The target is a DUF6438 domain-containing protein from Deinococcus.

Target sequence: MTGVNRLPAALLLCLTTSVFAGGNDASPDAFELTLTRESCFGTCPMYTVHVNGNGAVDWNGERWVKVTGPLKASVGQGNLVRLRQAVQASNFFSLRDEYLAMSVSDLPYASVEVRQGARRKKIRYYLGDPGVPSALLNLAKTADRELGTATWIGR

Starting minibinder sequence: NKELEKEKKEKERRKKKLKEFQDKTDVNNLTKDEREEYLKLGEKYEKAAEKFLKALKKYLKEKKQ

The predicted pose of the binder on its target:
Amino acid sequence: MTGVNRLPAALLLCLTTSVFAGGNDASPDAFELTLTRESCFGTCPMYTVHVNGNGAVDWNGERWVKVTGPLKASVGQGNLVRLRQAVQASNFFSLRDEYLAMSVSDLPYASVEVRQGARRKKIRYYLGDPGVPSALLNLAKTADRELGTATWIGR
Amino acid sequence: NKELEKEKKEKERRKKKLKEFQDKTDVNNLTKDEREEYLKLGEKYEKAAEKFLKALKKYLKEKKQ
């Protein structure tokens, strides 16, 4: 294909590597987690953080955080083991899709999305819903801790 | 139930303080000192709301038992 680009042979090798990495979506070892924290009445940190099974971390700070915008980082396999253990302990894939009772006002929404091999689920929950399972809240706290978000939140 | 009412009142007190700050300042264009104060007020409100939620969870568990 001449129209797209003057891609060197080394760039073609990179494309071959990308094809190899793309097979992870169906593999039994594939893992991804995304934590999103949304607005509240006041100054709750707003951000999204994503991690894959290789420990690649993608942060995007929106508001009331020290680091706004995108940032890339990495974590070790020990961090991933503890995070995956928290996913397992929450019985994540058996939880409800939503916990949205508005019993205490002015708190934020959050969501956790997990992919484990072919299984994928996103749970959106309201922090003021007393029905949110403590294990789901603990999973979100574990994600913050193991992915190091405190440094980017900055307080 | 007295604990629940106490925590609700404290949440509302903190909300009033935070709202008063929002009314006096442009929260989209804060000075450094205003941002620091706003973050402190916000954190105190968030903690008060969390304490009220904790008291509510305790009340609901006791009522159900």

All structures here are computed rather than measured, so read every effect on binding as a prediction.

Would swapping the starting design, our template, for a variant with isoleucine in place of Leu53 improve our hit against the target? No, the prediction is a setback. Leu53, on the binder's second helix, rests against the target's Val104, Gly128 and Pro130. Isoleucine reaches the same residues, and the binder's Leu56 gains contact with Pro130. However, the binder's Lys11 loses its hydrogen bond to target Ser105 and its salt bridge with target Asp106, while the binder's Tyr45 loses its hydrogen bond to Asp106. Isoleucine branches closer to the backbone, which may shift the helix enough to disturb these polar links.

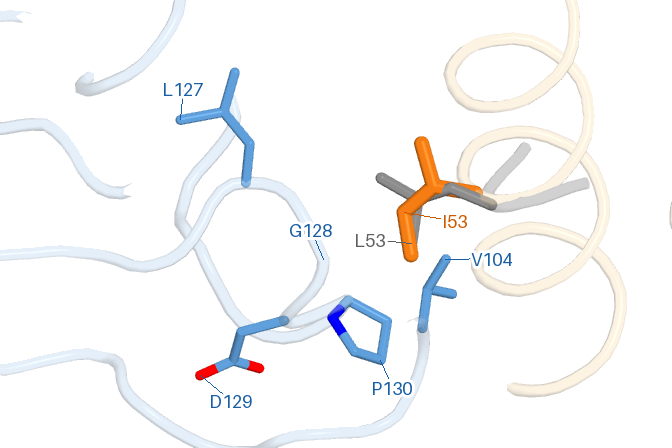
Isoleucine (orange) in place of Leu53 (gray), with target Val104, Gly128 and Pro130 among the residues in blue. Here and below, any dashes link polar atoms that lie close in one sampled model; the description keeps to bonds found in a majority of the models.

Is tryptophan in place of Glu46, also on the second helix, harmful or helpful to the complex? Harmful, as modelled. Glutamate lies against the target's Cys44, whereas tryptophan meets the target's Met102 and Val104, with the binder in a different pose. The large ring system probably cannot fit where glutamate sat.

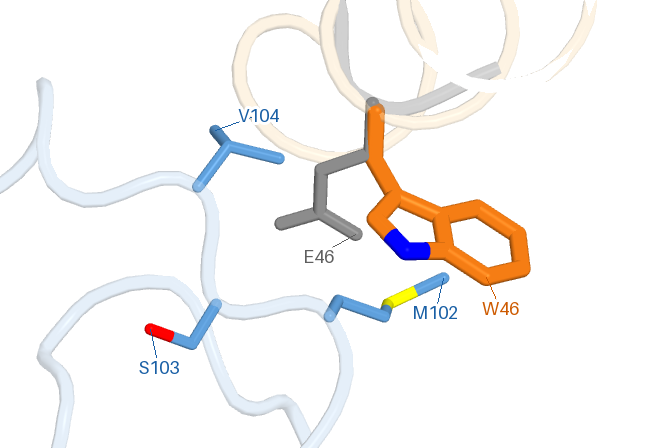
Tryptophan in place of Glu46 near target Met102, Ser103 and Val104, with the old binder laid onto the new pose.

With asparagine in place of Lys15, on the first helix, how does the binder compare with the template? It is predicted to bind far worse. Lysine does double duty here: its hydrocarbon stem leans on the target's Phe41 and its charged tip pairs with the target's Asp106. Asparagine is short and neutral, likely unfit for either job, and the variant cannot be placed on the target with confidence.

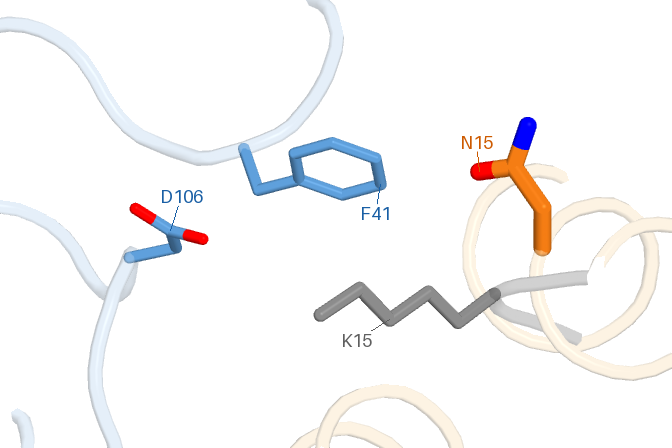
Asparagine in place of Lys15, with target Phe41 and Asp106.

Would phenylalanine in place of Lys11, a turn earlier on that helix, give us a better hit? No, a large setback is predicted. Lys11 touches the target's Val104, hydrogen-bonds to Ser105 and forms a salt bridge with Asp106. Phenylalanine makes no lasting contact with the target, and the binder docks differently. This site seems to need a polar, positive tip, which an aromatic ring cannot supply.

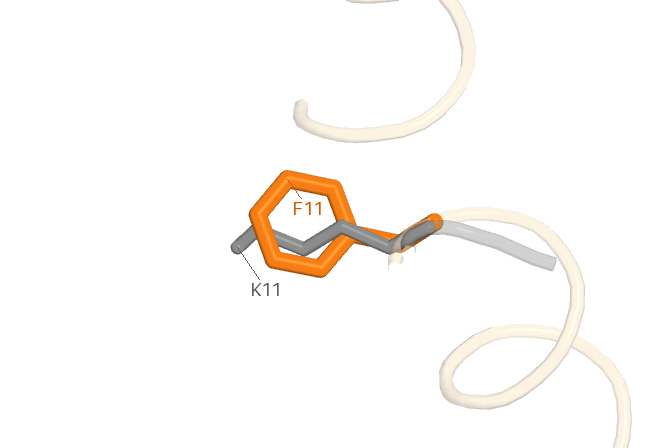
Phenylalanine in place of Lys11, with the old binder laid onto the new pose and no target residue near enough to draw.

Does methionine in place of Glu50, on the second helix, harm or help the complex? It is predicted to help. Glutamate has no consistent partner on the target, but methionine settles against the target's Leu107. A flexible, nonpolar side chain suits a leucine neighbour, so the gain plausibly comes from covering more hydrophobic surface. Met50 becomes part of the template.

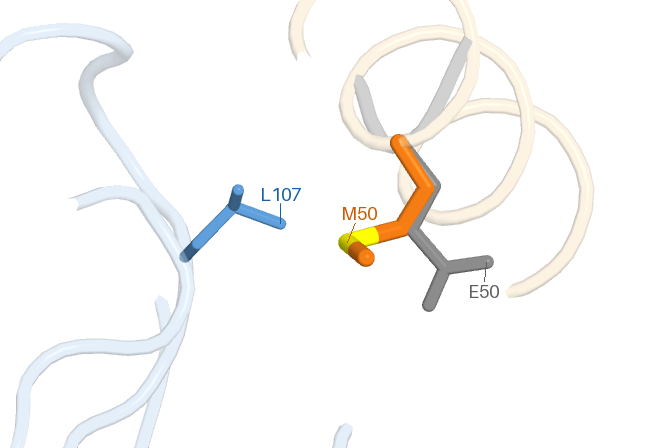
Methionine in place of Glu50, beside target Leu107.

How does the binder compare with this new template once it has alanine in place of Leu53? Its computed binding is worse. Where leucine covers the target's Val104, Gly128 and Pro130, alanine only grazes Leu107 and Gly128. The binder's Lys57 gains a hydrogen bond to the backbone of target Val132, but its Lys11 loses contact with Val104 and a hydrogen bond to Ser105. A methyl group appears too small to fill the space.

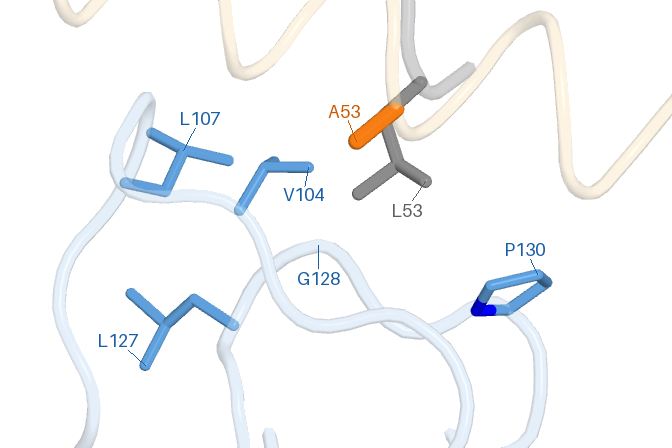
Alanine in place of Leu53, with target Val104, Leu107, Gly128 and Pro130.

Would trading the template for a variant with glutamine in place of Glu46 improve our hit? Yes, an improvement is predicted. Glutamine keeps the contact with the target's Cys44, adds Cys40, and hydrogen-bonds to the backbone of the target's Asp106. Unlike tryptophan, it is about the size of glutamate, and its amide can donate a hydrogen bond where a carboxylate cannot. Shedding a negative charge near Asp106 may also help. Gln46 joins Met50 in the template.

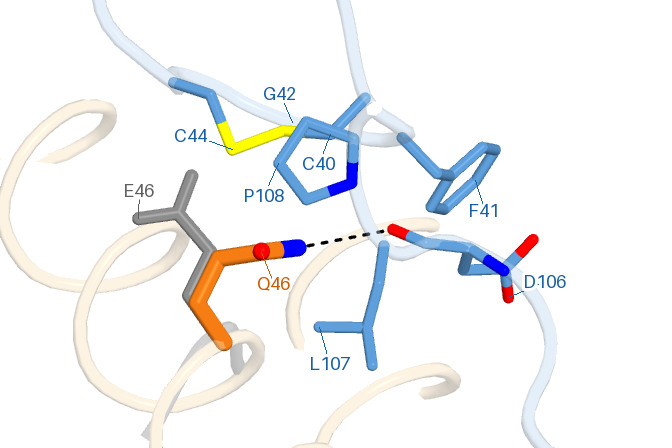
Glutamine in place of Glu46, with target Cys40, Cys44, Asp106 and Leu107.

Is asparagine in place of Tyr38, early in the second helix, harmful or helpful? Very harmful, according to the prediction. The tyrosine ring lies against the target's Thr43 and Trp64, which asparagine scarcely reaches. The binder's Gln46 also loses target Cys40 and its bond to the Asp106 backbone, and the binder's Lys11 loses a hydrogen bond to the backbone of target Ser105. The ring may therefore steady the binder well beyond its own patch.

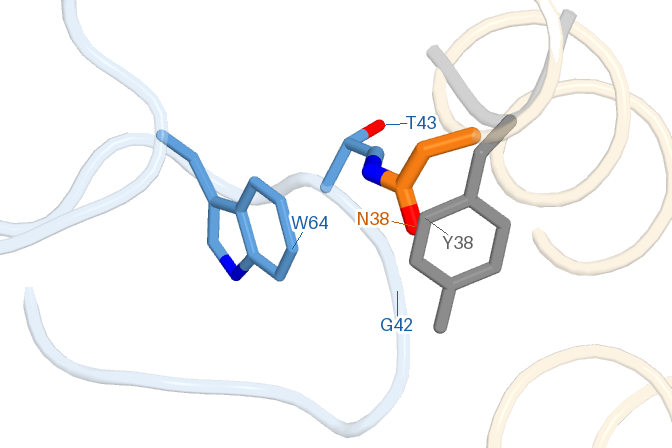
Asparagine in place of Tyr38, with target Gly42, Thr43 and Trp64.

Given aspartate in place of Ala49, midway along the second helix, how does binding compare with the template's? It is expected to be much worse. Alanine sits against the target's Leu107, while aspartate ends up against the target's Val104 in an altered pose. Burying a larger, charged group beside a leucine is costly, which could explain the move.

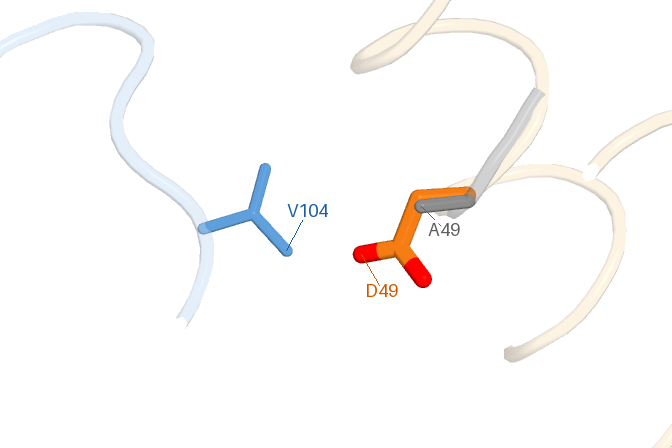
Aspartate in place of Ala49 near target Val104, with the old binder laid onto the new pose.

Would we get a better hit with lysine in place of Leu53? No, the modelled result is a large setback. Leucine's contacts with the target's Val104, Gly128 and Pro130 vanish, lysine finds no stable substitute, and the pose changes. Taken with isoleucine and alanine, this suggests that the patch is sensitive to shape and size, and still more to charge.

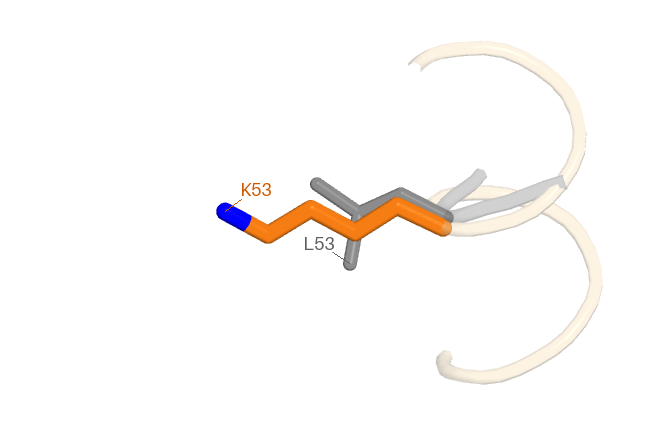
Lysine in place of Leu53, with the old binder laid onto the new pose and no target residue within drawing range.

Is tyrosine in place of Gln22, late in the first helix, good or bad for the complex? It is predicted to be very bad. Glutamine rests on the target's Phe41, and another aromatic ring might seem a natural partner, yet the variant has no reliable docked arrangement. That leaves no contacts to explain the result, though a broad, rigid ring may be hard to accommodate here.

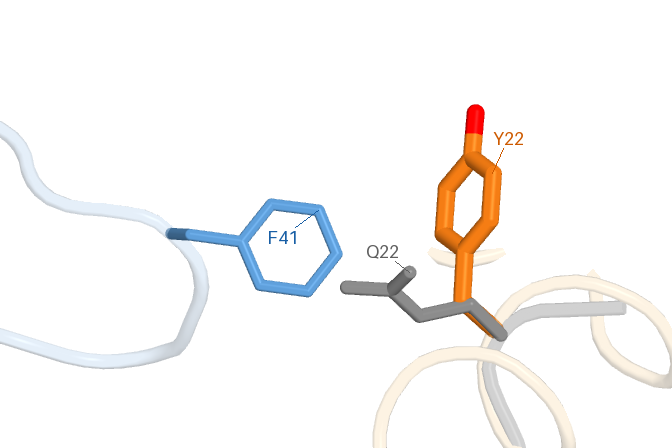
Tyrosine in place of Gln22 near target Phe41, with the variant laid onto the earlier design's pose.

With alanine in place of Lys57, late in the second helix, how does the binder measure up to the template? Predicted binding is far worse. Both side chains touch the target's Pro130, and the binder's Met50, Leu53 and Leu56 even gain contacts with target Leu127, Leu107 and Met102, respectively. But the binder's Lys11 loses target Val104 and its hydrogen bonds to Ser105. The interface seems to shift at the expense of that polar anchor, although the contacts do not fully account for so large a drop.

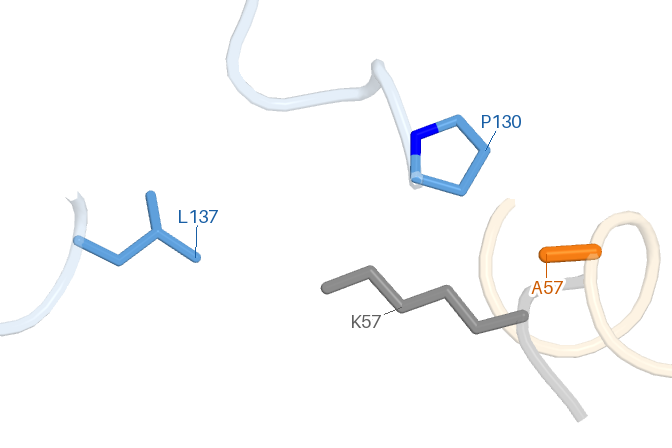
Alanine in place of Lys57, with target Pro130 and Leu137.

Would replacing the template with a variant carrying arginine in place of Tyr38 improve our hit? No, it is a predicted setback. Arginine still lies against the target's Thr43 and Trp64, and the binder's Leu39 now reaches Trp64 too. However, the binder's Asn28 loses its hydrogen bond to target Arg63, its Leu30 leaves Trp64, and its Gln46 leaves target Cys40. Arginine's length and flat tip may partly mimic the ring, which would explain why it costs less than asparagine.

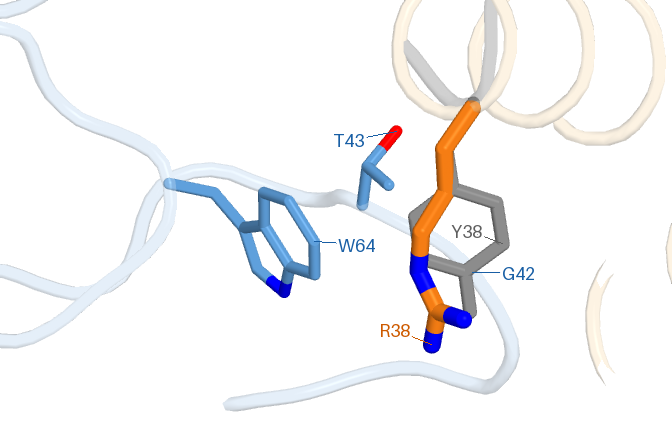
Arginine in place of Tyr38, with target Gly42, Thr43 and Trp64.

Is aspartate in place of the binder's Gly42, on the second helix, harmful or helpful? Strongly harmful, in the model. Glycine only brushes the target's Thr43. Aspartate presses against the target's own Gly42 and Thr43, hydrogen-bonding to the threonine's side chain and backbone, and the binder's Gln22 gains a bond to the backbone of target Phe41. Yet the binder's Tyr45 loses Phe41, its Gln46 loses target Cys40, and its Lys11 loses a bond to the backbone of target Ser105. Glycine probably allows a close approach that is worth more than the added bonds.

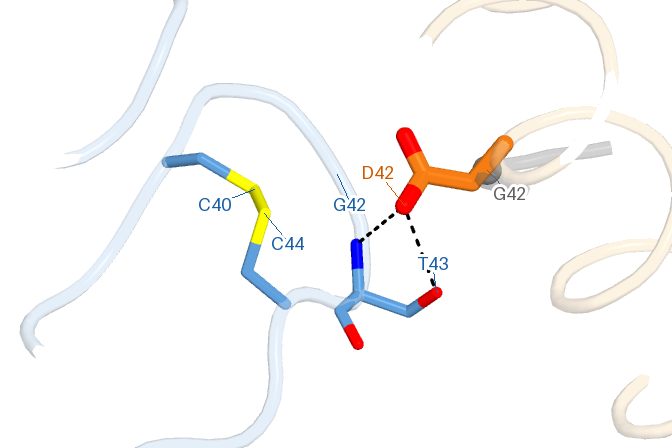
Aspartate in place of the binder's Gly42, with target Cys40, Gly42, Thr43 and Cys44.

With aspartate in place of Asn28, in the loop between the helices, how does the binder compare with the template? It is predicted to bind comparably. A hydrogen bond to the target's Arg63 becomes a salt bridge with the same residue. If the pair is exposed to water, the extra attraction may be too well screened to matter. The template keeps Asn28.

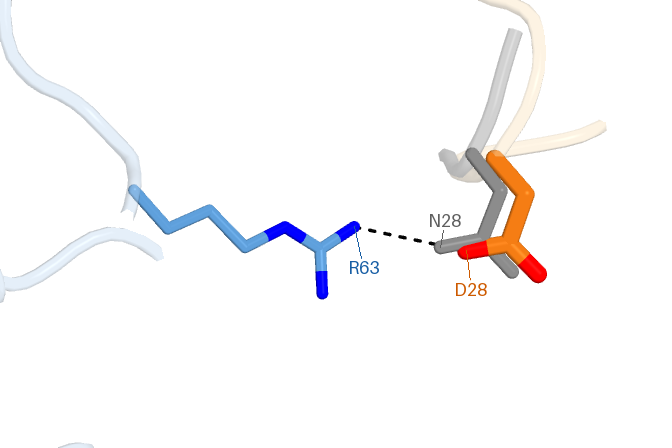
Aspartate in place of Asn28, beside target Arg63.

Would serine in place of Tyr38 improve our hit? No, the computed outcome is a large setback. Serine touches the target's Trp64 but gives up Thr43. The binder's Leu39 gains Trp64, and the backbone of its Val27 bonds to target Arg63 while its Asn28 lets go. The binder's Gln46 loses both Cys40 and Cys44 of the target. Like asparagine, serine seems too short to stand in for the ring.

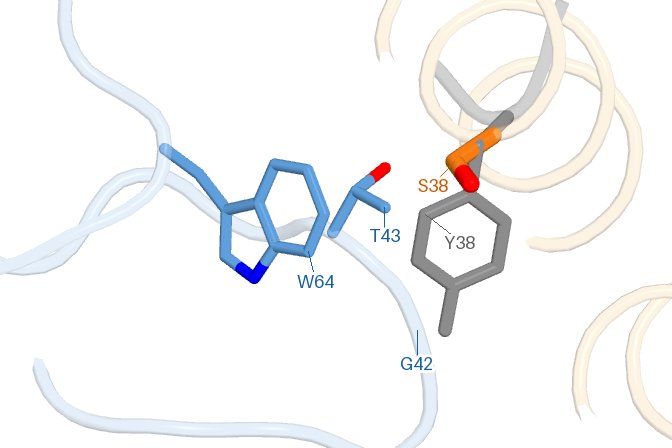
Serine in place of Tyr38, with target Gly42, Thr43 and Trp64.

Does arginine in place of Gln22 hurt or help the complex? Neither; the predicted effect is roughly neutral. Arginine rests on the target's Phe41 as glutamine does, and the binder's Tyr38 adds a contact with target Gly42. Set beside the tyrosine trial, this suggests that the position accepts a long, flexible side chain, whether neutral or positive. The template keeps Gln22.

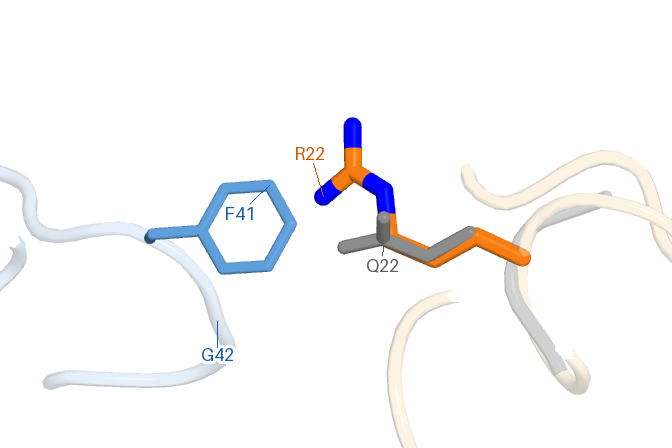
Arginine in place of Gln22, with target Phe41 and Gly42.

The best design overall carries methionine in place of Glu50 and glutamine in place of Glu46. It is predicted to bind far better than the starting design, and its interface is modelled with confidence.

Final sequence: NKELEKEKKEKERRKKKLKEFQDKTDVNNLTKDEREEYLKLGEKYQKAAMKFLKALKKYLKEKKQ

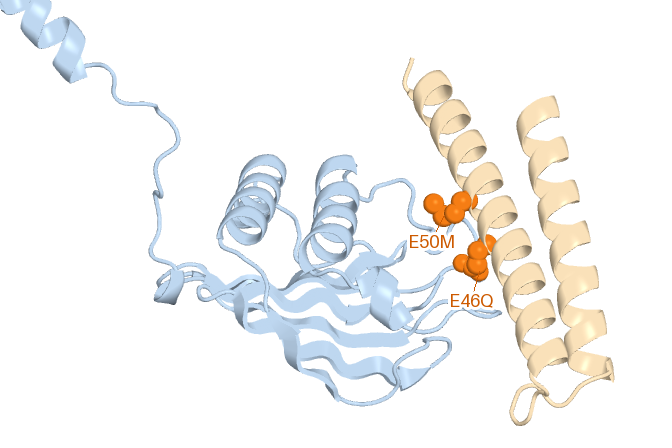
The final complex, with the target pale blue, the binder pale orange, and the changed side chains, Gln46 and Met50, as orange spheres.

What does this target want from a binder? Around its Ser105 and Asp106, the predictions favor long, positive side chains at binder positions 11 and 15, with Tyr45 also bonding to Asp106 and a neutral amide at 46 reaching that residue's backbone. The target's Phe41 is covered by the binder's Lys15, Leu18, Lys19, Gln22 and Tyr45, and position 22 accepts glutamine or arginine.

Across the target's Val104, Leu107 and Pro130, the predictions favor nonpolar packing: alanine at binder position 49, methionine at 50 and leucine at 53, accompanied by Phe52, Leu60 and the long Lys57. Against the target's Thr43 and Trp64 they favor tyrosine at binder position 38, with glycine at 42 leaving room nearby. Either asparagine or aspartate at 28 can serve the target's Arg63.

The predictions argue against charge at binder positions 42, 49 and 53, bulky rings at 11, 22 and 46, and shorter side chains at 15, 38, 53 and 57. They favor edits that add a contact while preserving the existing fit, since new contacts that came at the expense of Lys11's bonds or Gln46's packing went with weaker predicted binding.